# Substitutions in a nanobody against an Actinomycetes methyltransferase

The target is a methyltransferase from Actinomycetes.

Target sequence: MTDGWSWEYDPDERHVVAGLPGEAVIEVERLAGQLAILGRDALDAGRGRLEGGGLRTLDLFGGRGFLTFLVIERLERVFVVRVVWYG

Starting nanobody: EVQLVESGGGLVQPGRSLTLSCAASGFTVSKYSMTWYRQAPGKQRELVAFIYKSRAKYADSVKGRFTISRDNAKNSIYLQMNSLRPEDTALYYCAAFNLYSSGGGEAYQYWGQGTQVTVSS

Predicted structure:
Amino acid sequence: MTDGWSWEYDPDERHVVAGLPGEAVIEVERLAGQLAILGRDALDAGRGRLEGGGLRTLDLFGGRGFLTFLVIERLERVFVVRVVWYG
Amino acid sequence: EVQLVESGGGLVQPGRSLTLSCAASGFTVSKYSMTWYRQAPGKQRELVAFIYKSRAKYADSVKGRFTISRDNAKNSIYLQMNSLRPEDTALYYCAAFNLYSSGGGEAYQYWGQGTQVTVSS
């Protein structure tokens, strides 16, 4: 499916999504999967600085929260670093 | 107003073929990552096929049997499903994702209502 690209929580699932409602976690993981499927095109996904890497942000459910992610092309990996849920 | 309208579902015997269609209005499919998902009763929605630019990708369970395609003139995507099996039975959804932004974009996603595919003897 992802042609060698994968995604993961950084540092781990517990630190990033513990205590969030199930619907939020499901959507985070769906978007992370979409980012991994994009592969190197994920470098341009979400909000962030256009000139370089660094953390990028996607909204959840049109603004009910957001996730922050990092794309590392040489590792073929997307890291979900932070999730904020307003409800 | 944005719409995604799936069609082409039905009841078929194992080993047969179906073509699903997804017609989009209110946005241009070639500018979005377009995806087919499916959901069987009691299961989570799973990604089936993806197309963006000239790249198509598939879930392992359908690779070699299903083909996603895009017709930009008709603003539509398709899923050709060959060698259907009972485990392909599900509600199939077309979805569009705009995961790209320049200077402040948001994640936008659009979903259709789904079309039922039932594979049984």
């Amino acid at each position: 499916m992802t042609d060698g690209w994968s995604w993961e929580y950084d540092p781990d699932e517990r630190h990033v999504v513990a205590g969030l409602p199930g619907e939020a976690v499901i959507e985070v993981e769906r978007l992370a999967g979409q980012l991994a499927i994009l592969g190197r095109d994920a470098l341009d996904a979400g909000r962030g600085r256009l000139e370089g890497g660094g953390l990028r942000t996607l909204d959840l459910f049109g603004g009910r929260g957001f996730l922050t992610f990092l794309v590392i092309e040489r590792l073929e990996r997307v890291f979900v670093v932070r999730v904020v849920w307003y409800g | 107003e944005v719409q995604l309208v799936e069609s082409g579902g039905g009841l078929v015997q194992p080993g047969r073929s179906l073509t699903l269609s997804c017609a989009a209005s209110g946005f241009t499919v070639s500018k979005y990552s377009m995806t087919w998902y499916r959901q069987a009763p009691g299961k989570q929605r799973e990604l089936v096929a993806f197309i963006y630019k000239s790249r198509a990708k598939y879930a392992d369970s359908v690779k070699g049997r299903f083909t996603i395609s895009r017709d930009n003139a008709k603003n539509s995507i398709y899923l050709q499903m060959n060698s259907l099996r009972p485990e392909d039975t599900a509600l199939y959804y077309c979805a569009a994702f705009n995961l790209y932004s320049s200077g402040g974009g948001e994640a936008y996603q659009y979903w259709g209502q789904g079309t039922q595919v039932t594979v049984s003897s």

All structures and outcomes here are computed rather than measured, so real binding may differ.

## Step 1: tyrosine 52 to glycine

In the binder's CDR2 loop, Tyr52 rests against target Leu38. What happens when glycine replaces it?

Prediction: The modelled interaction gets stronger, and Gly52 enters the running best. It only grazes target Asp41, but the backbone of binder Lys53 now hydrogen-bonds to that residue, while binder Arg55 moves its salt bridge from Asp41 to target Asp3. Removing the ring probably lets the loop settle differently.

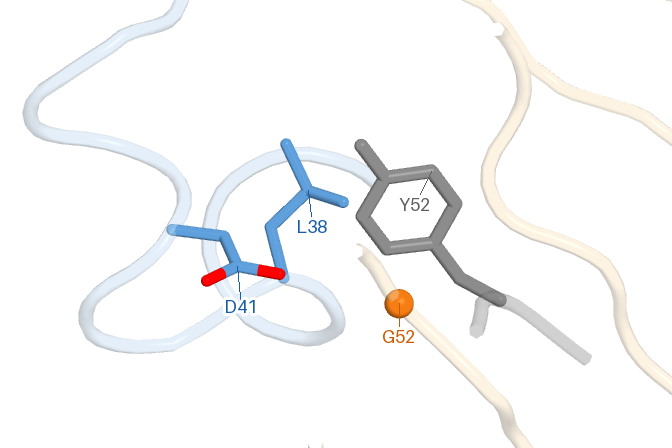
Tyrosine 52 to glycine near target Leu38 and Asp41, with the old side chain gray, the new residue orange and target residues blue. In every panel, a dashed line is a polar contact in that particular model; the text counts only contacts that most of the models share.

## Step 2: serine 101 to threonine

Binder Ser101, in CDR3, touches target Asp44 and hydrogen-bonds to it through both backbone and side chain. How does threonine compare?

Prediction: This variant is predicted to bind more weakly, so serine stays. Thr101 makes no lasting contact with the target. Its extra methyl group may alter the loop's preferred shape.

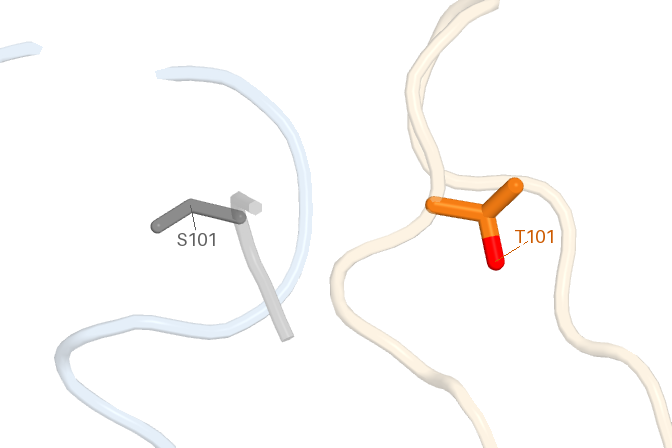
Serine 101 to threonine, with the earlier binder overlaid on the new pose.

## Step 3: tyrosine 100 to serine

Binder Tyr100, in CDR3, lies against target Leu38 and Asp41 and hydrogen-bonds to the latter. What does serine do here?

Prediction: The modelled interaction gets much weaker, with no reliable binding arrangement, and tyrosine is retained. Serine keeps a hydroxyl but probably lacks the bulk to cover Leu38.

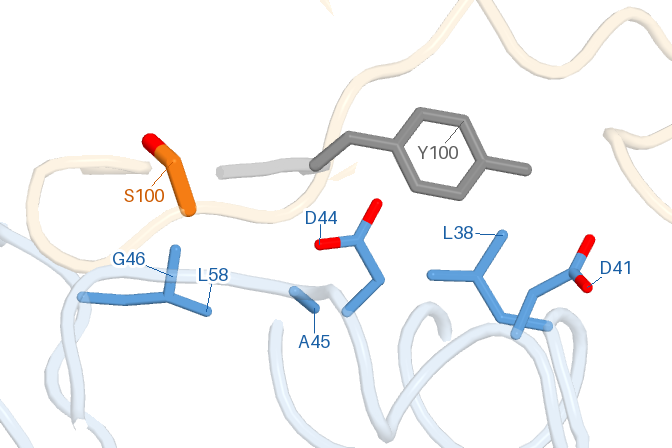
Tyrosine 100 to serine, overlaid on the earlier pose near target Leu38, Asp41 and Asp44.

## Step 4: tyrosine 108 to valine

Binder Tyr108, in CDR3, has no consistent contact with the target. What follows from a change to valine?

Prediction: Tighter binding is predicted, and Val108 is carried forward. Valine makes no consistent contact either, and binder Tyr100 lets go of target Asp41. The contacts do not explain the gain.

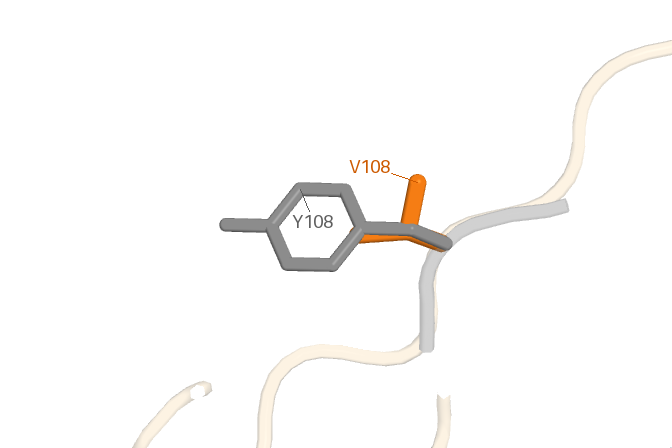
Tyrosine 108 to valine, with no target residue near enough to show.

## Step 5: serine 101 to threonine, alongside Val108

In the new running best, binder Ser101 still touches and hydrogen-bonds to target Asp44. How does threonine fare in this setting?

Prediction: It is predicted to bind much more weakly and is dropped. Thr101 keeps hydrogen bonds to Asp44 and adds others to target Gly46 and Arg56, while binder Arg55 loses its salt bridge to target Asp3. These mixed changes do not explain so large a loss, though the branched side chain may again disturb the loop.

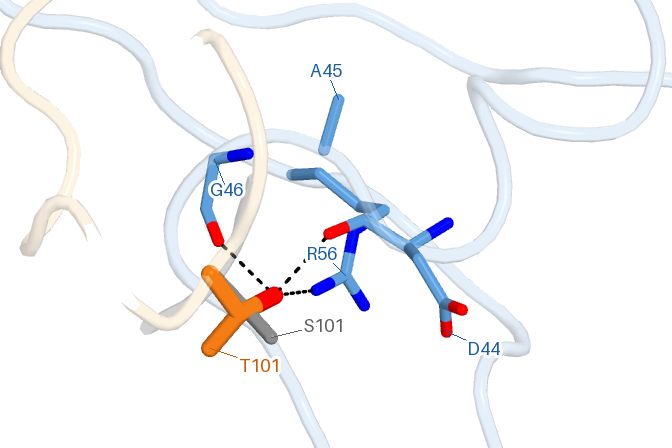
Serine 101 to threonine beside target Asp44, Ala45, Gly46 and Arg56.

## Step 6: glycine 105 to tyrosine

The backbone of binder Gly105, in CDR3, hydrogen-bonds to that of target Asp59. What if tyrosine takes its place?

Prediction: Computed binding weakens sharply, so glycine remains. The variant cannot be placed on the target with confidence. Such a close approach between backbones may leave no room for a side chain.

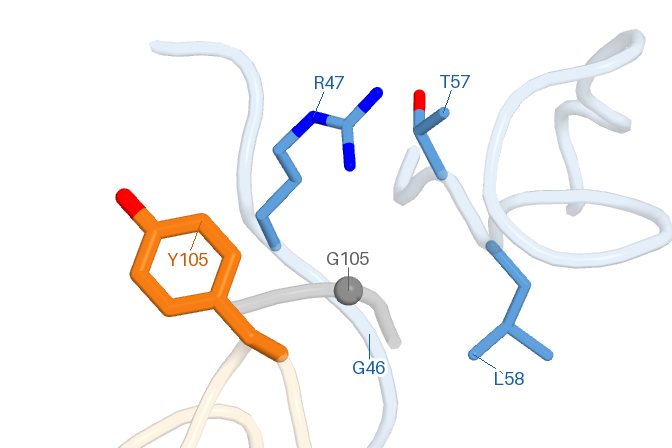
Glycine 105 to tyrosine, overlaid on the earlier pose near target Gly46, Arg47, Thr57 and Leu58.

## Step 7: tyrosine 100 to proline

Binder Tyr100 now leans only on target Leu38. What is the effect of proline?

Prediction: Much weaker binding is expected, and the running best stands. Pro100 just brushes target Gly46 and Leu58, and CDR3 loses backbone hydrogen bonds to target Asp44, Arg47 and Asp59. Like serine, proline probably cannot replace the aromatic ring, and it may also bend the loop.

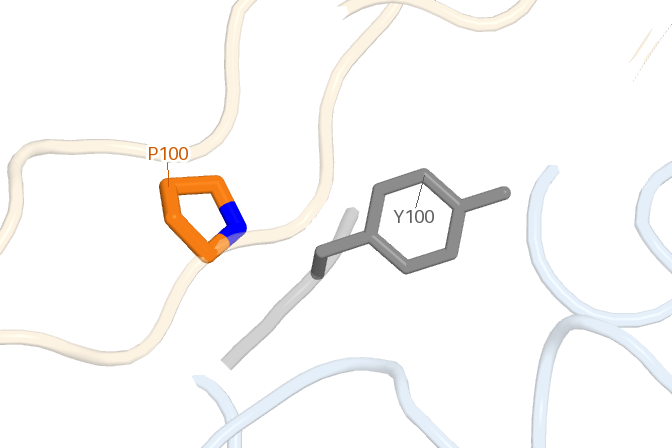
Tyrosine 100 to proline, with the earlier binder overlaid on the new pose.

## Step 8: alanine 107 to proline

Further along CDR3, binder Ala107 touches target Leu31. How does proline do at this position?

Prediction: The design is predicted to bind more tightly and becomes the running best. Pro107 contacts target Leu31, Leu58 and Asp59, and binder Tyr100 regains target Asp41, although binder Phe97 and Leu99 give up some packing. The nonpolar ring likely fits the leucine patch and may steady the loop.

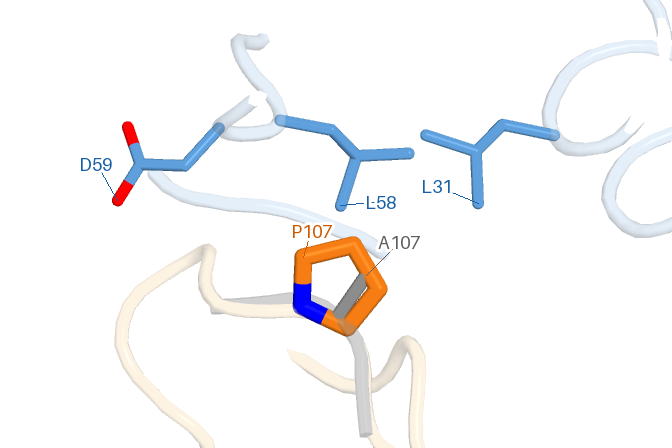
Alanine 107 to proline beside target Leu31, Leu58 and Asp59.

## Step 9: serine 102 to proline

Binder Ser102, also in CDR3, has no regular partner on the target. What does proline bring here?

Prediction: The modelled interaction gets far weaker, so serine is kept. Pro102 grazes target Arg47, while binder Tyr100 and Ser101 lose their hydrogen bonds to target Asp41 and Asp44, respectively. Proline's restricted backbone probably pulls these neighbours out of position.

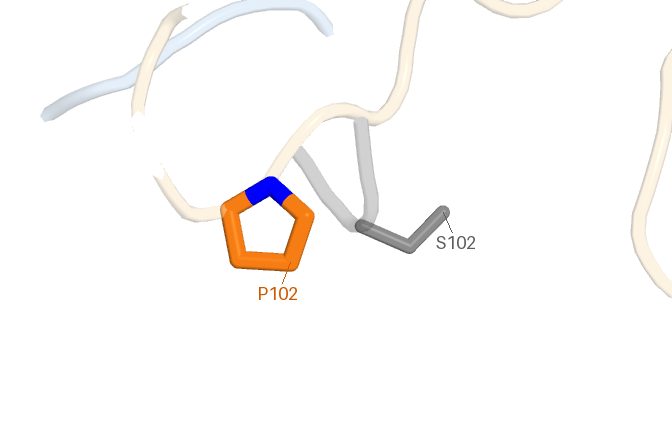
Serine 102 to proline, with no target residue near enough to show.

## Step 10: glycine 105 to glutamate

Binder Gly105 still pairs with the backbone of target Asp59. What happens with glutamate?

Prediction: Binding is predicted to be much weaker, with no dependable placement, and Gly105 stays. Repulsion from Asp59 could contribute, but the similar result with tyrosine suggests a need for glycine's small size or flexibility.

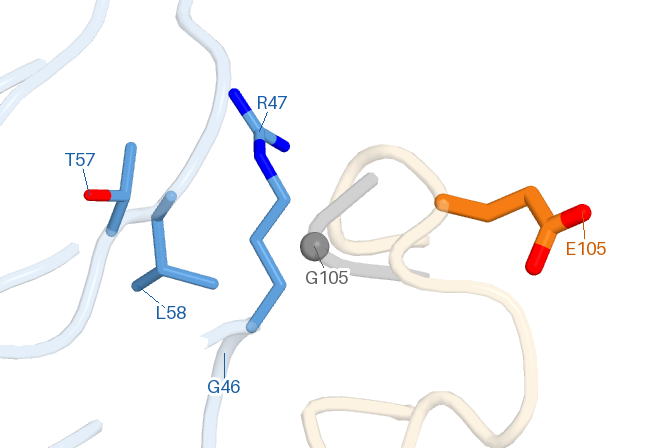
Glycine 105 to glutamate, overlaid on the earlier pose near target Gly46, Arg47, Thr57 and Leu58.

## Step 11: phenylalanine 50 to isoleucine

Binder Phe50, in CDR2, covers Ile37 and Leu38 on a target helix. How does isoleucine compare?

Prediction: The modelled interaction weakens greatly, leaving the binding arrangement uncertain, and Phe50 is retained. Isoleucine is also hydrophobic but probably lacks the ring's reach and flat face.

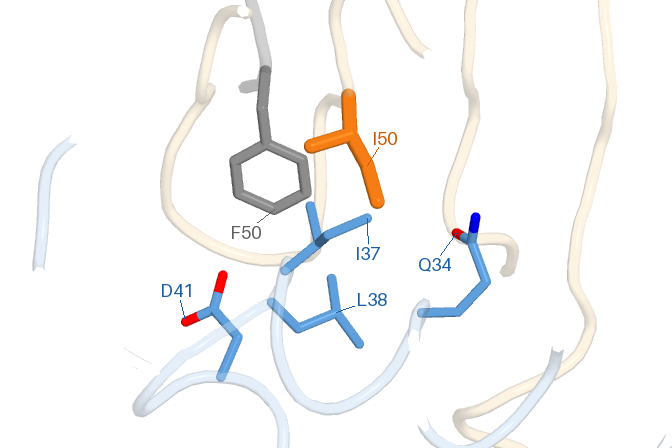
Phenylalanine 50 to isoleucine near target Gln34, Ile37, Leu38 and Asp41.

## Step 12: serine 33 to tyrosine

Binder Ser33, in CDR1, only just reaches target Leu38. What does the larger tyrosine do?

Prediction: The variant is expected to bind far more weakly and is set aside. Tyr33 presses against target Leu38 and Asp41, while binder Tyr100 loses its hold on both. The new ring appears to displace the existing one.

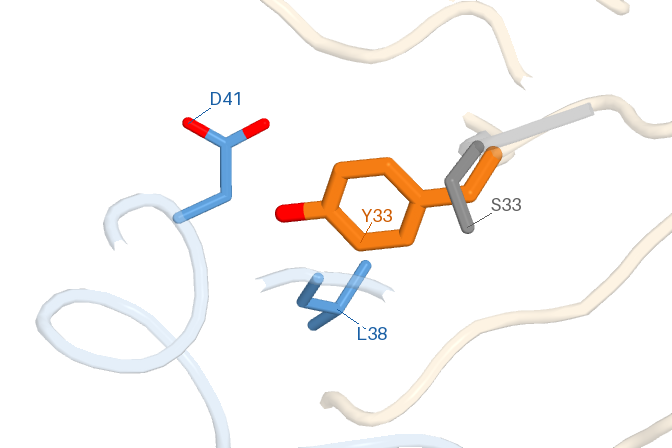
Serine 33 to tyrosine beside target Leu38 and Asp41.

## Step 13: leucine 99 to aspartate

Binder Leu99, in CDR3, nestles among target Gln34, Leu35 and Leu38 and shares a backbone hydrogen bond with target Gly46. What if it becomes aspartate?

Prediction: Much weaker binding is computed, with no well-defined complex, so leucine stays. Burying a charge in this largely nonpolar patch is probably costly.

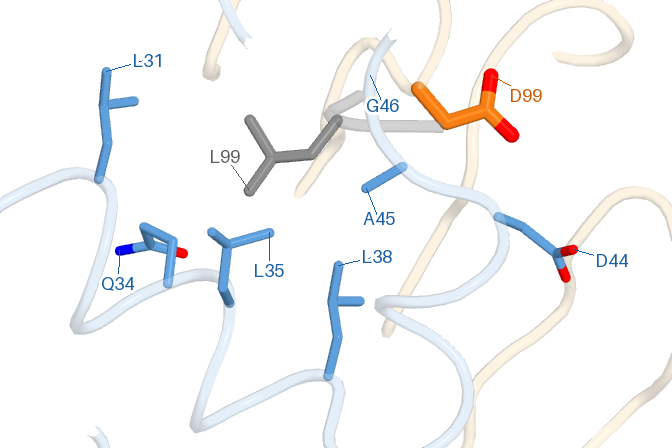
Leucine 99 to aspartate near target Gln34, Leu35, Leu38 and Gly46.

## Step 14: phenylalanine 97 to isoleucine

Binder Phe97, early in CDR3, sits against target Gln34. How does isoleucine fare?

Prediction: The modelled interaction gets much weaker, and the substitution is dropped. Ile97 still touches Gln34, but binder Tyr100 leaves target Leu38 and binder Ser101 loses its hydrogen bonds to target Asp44. The phenyl ring may help support the loop.

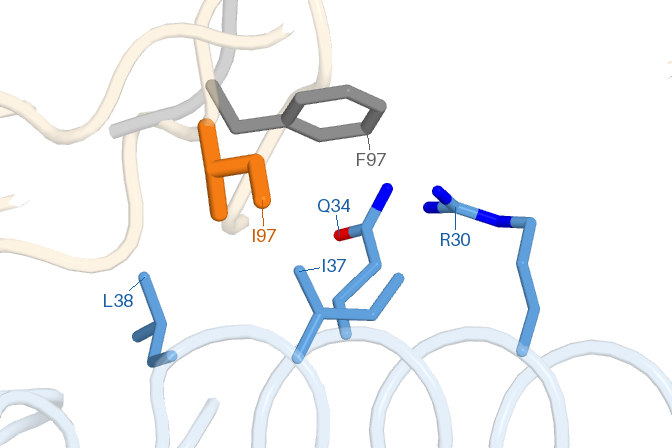
Phenylalanine 97 to isoleucine near target Arg30, Gln34, Ile37 and Leu38.

## Step 15: lysine 57 to phenylalanine

Binder Lys57, in CDR2, forms a salt bridge with target Asp3 and a hydrogen bond to the backbone of target Ile37. What follows if phenylalanine replaces it?

Prediction: The design is predicted to bind much more weakly and finds no convincing placement, so lysine remains. The likely cause is loss of the charged amino group that makes those bonds.

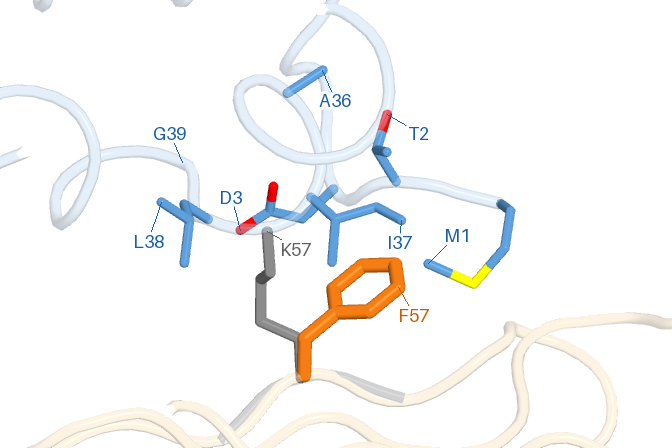
Lysine 57 to phenylalanine, overlaid on the earlier pose near target Met1, Asp3 and Ile37.

## Step 16: alanine 59 to valine

Binder Ala59, in CDR2, lightly touches target Met1. What is the effect of valine?

Prediction: Modelled binding is essentially unchanged, and the running best keeps alanine. Val59 touches Met1 just as lightly, suggesting a peripheral position.

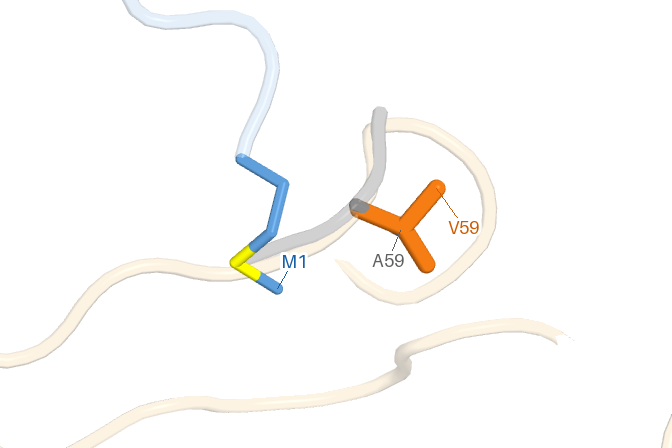
Alanine 59 to valine beside target Met1.

## Step 17: glutamine 109 to glutamate

Binder Gln109, late in CDR3, hydrogen-bonds to Arg30 on a target helix. What does glutamate change?

Prediction: The modelled interaction gets stronger, and Glu109 is kept. It forms a salt bridge with Arg30, probably gaining charge attraction with little change in shape.

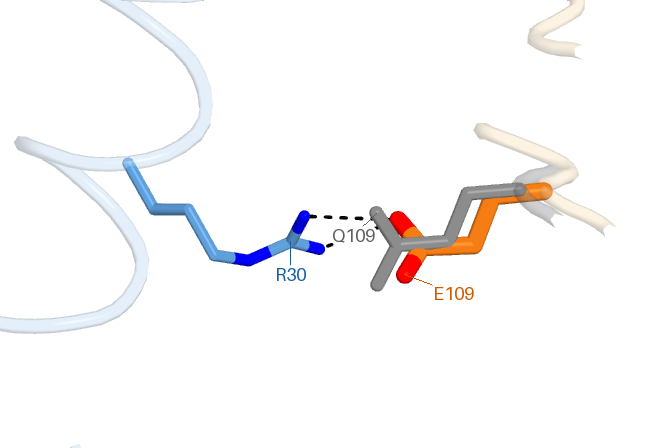
Glutamine 109 to glutamate beside target Arg30.

## The resulting design

The best design combines tyrosine 52 to glycine, alanine 107 to proline, tyrosine 108 to valine and glutamine 109 to glutamate. It is predicted to bind far more tightly than the starting nanobody, with a confidently modelled interface.

Final sequence: EVQLVESGGGLVQPGRSLTLSCAASGFTVSKYSMTWYRQAPGKQRELVAFIGKSRAKYADSVKGRFTISRDNAKNSIYLQMNSLRPEDTALYYCAAFNLYSSGGGEPVEYWGQGTQVTVSS

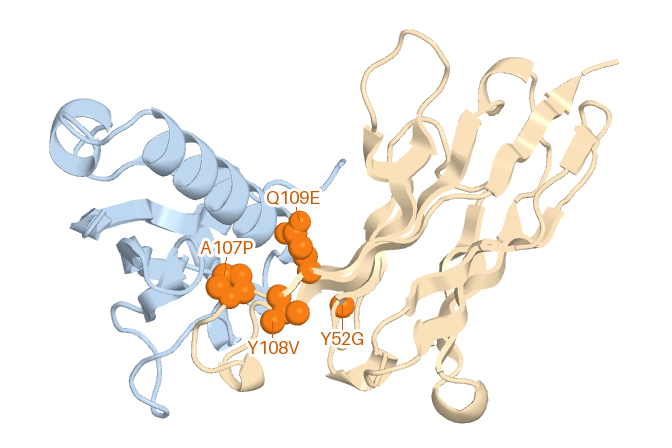
The final complex, with the target pale blue, the binder pale orange and changed side chains as orange spheres.

## What this target wants from a binder

The predictions favor well-fitted hydrophobic side chains along the target's helical surface from Leu31 to Leu38: aromatic rings at binder positions 50, 97 and 100, leucine at 99 and proline at 107. Around these, they favor complementary charges, with binder Lys57 facing target Asp3 and binder Glu109 facing target Arg30.

Small residues appear to help the binder's backbone make hydrogen bonds. Binder Ser101 pairs with target Asp44, binder Gly105 pairs with target Asp59, and binder Gly52 may let its neighbour reach target Asp41. Valine is preferred to tyrosine at 108 for no evident reason.

The predictions disfavor a charge at binder position 99, bulk at 105, threonine at 101, proline at 100 or 102, and a ring at 33 that competes with Tyr100. New contacts at a substituted position are no guarantee of a gain, so each needs weighing against what shifts elsewhere in the interface.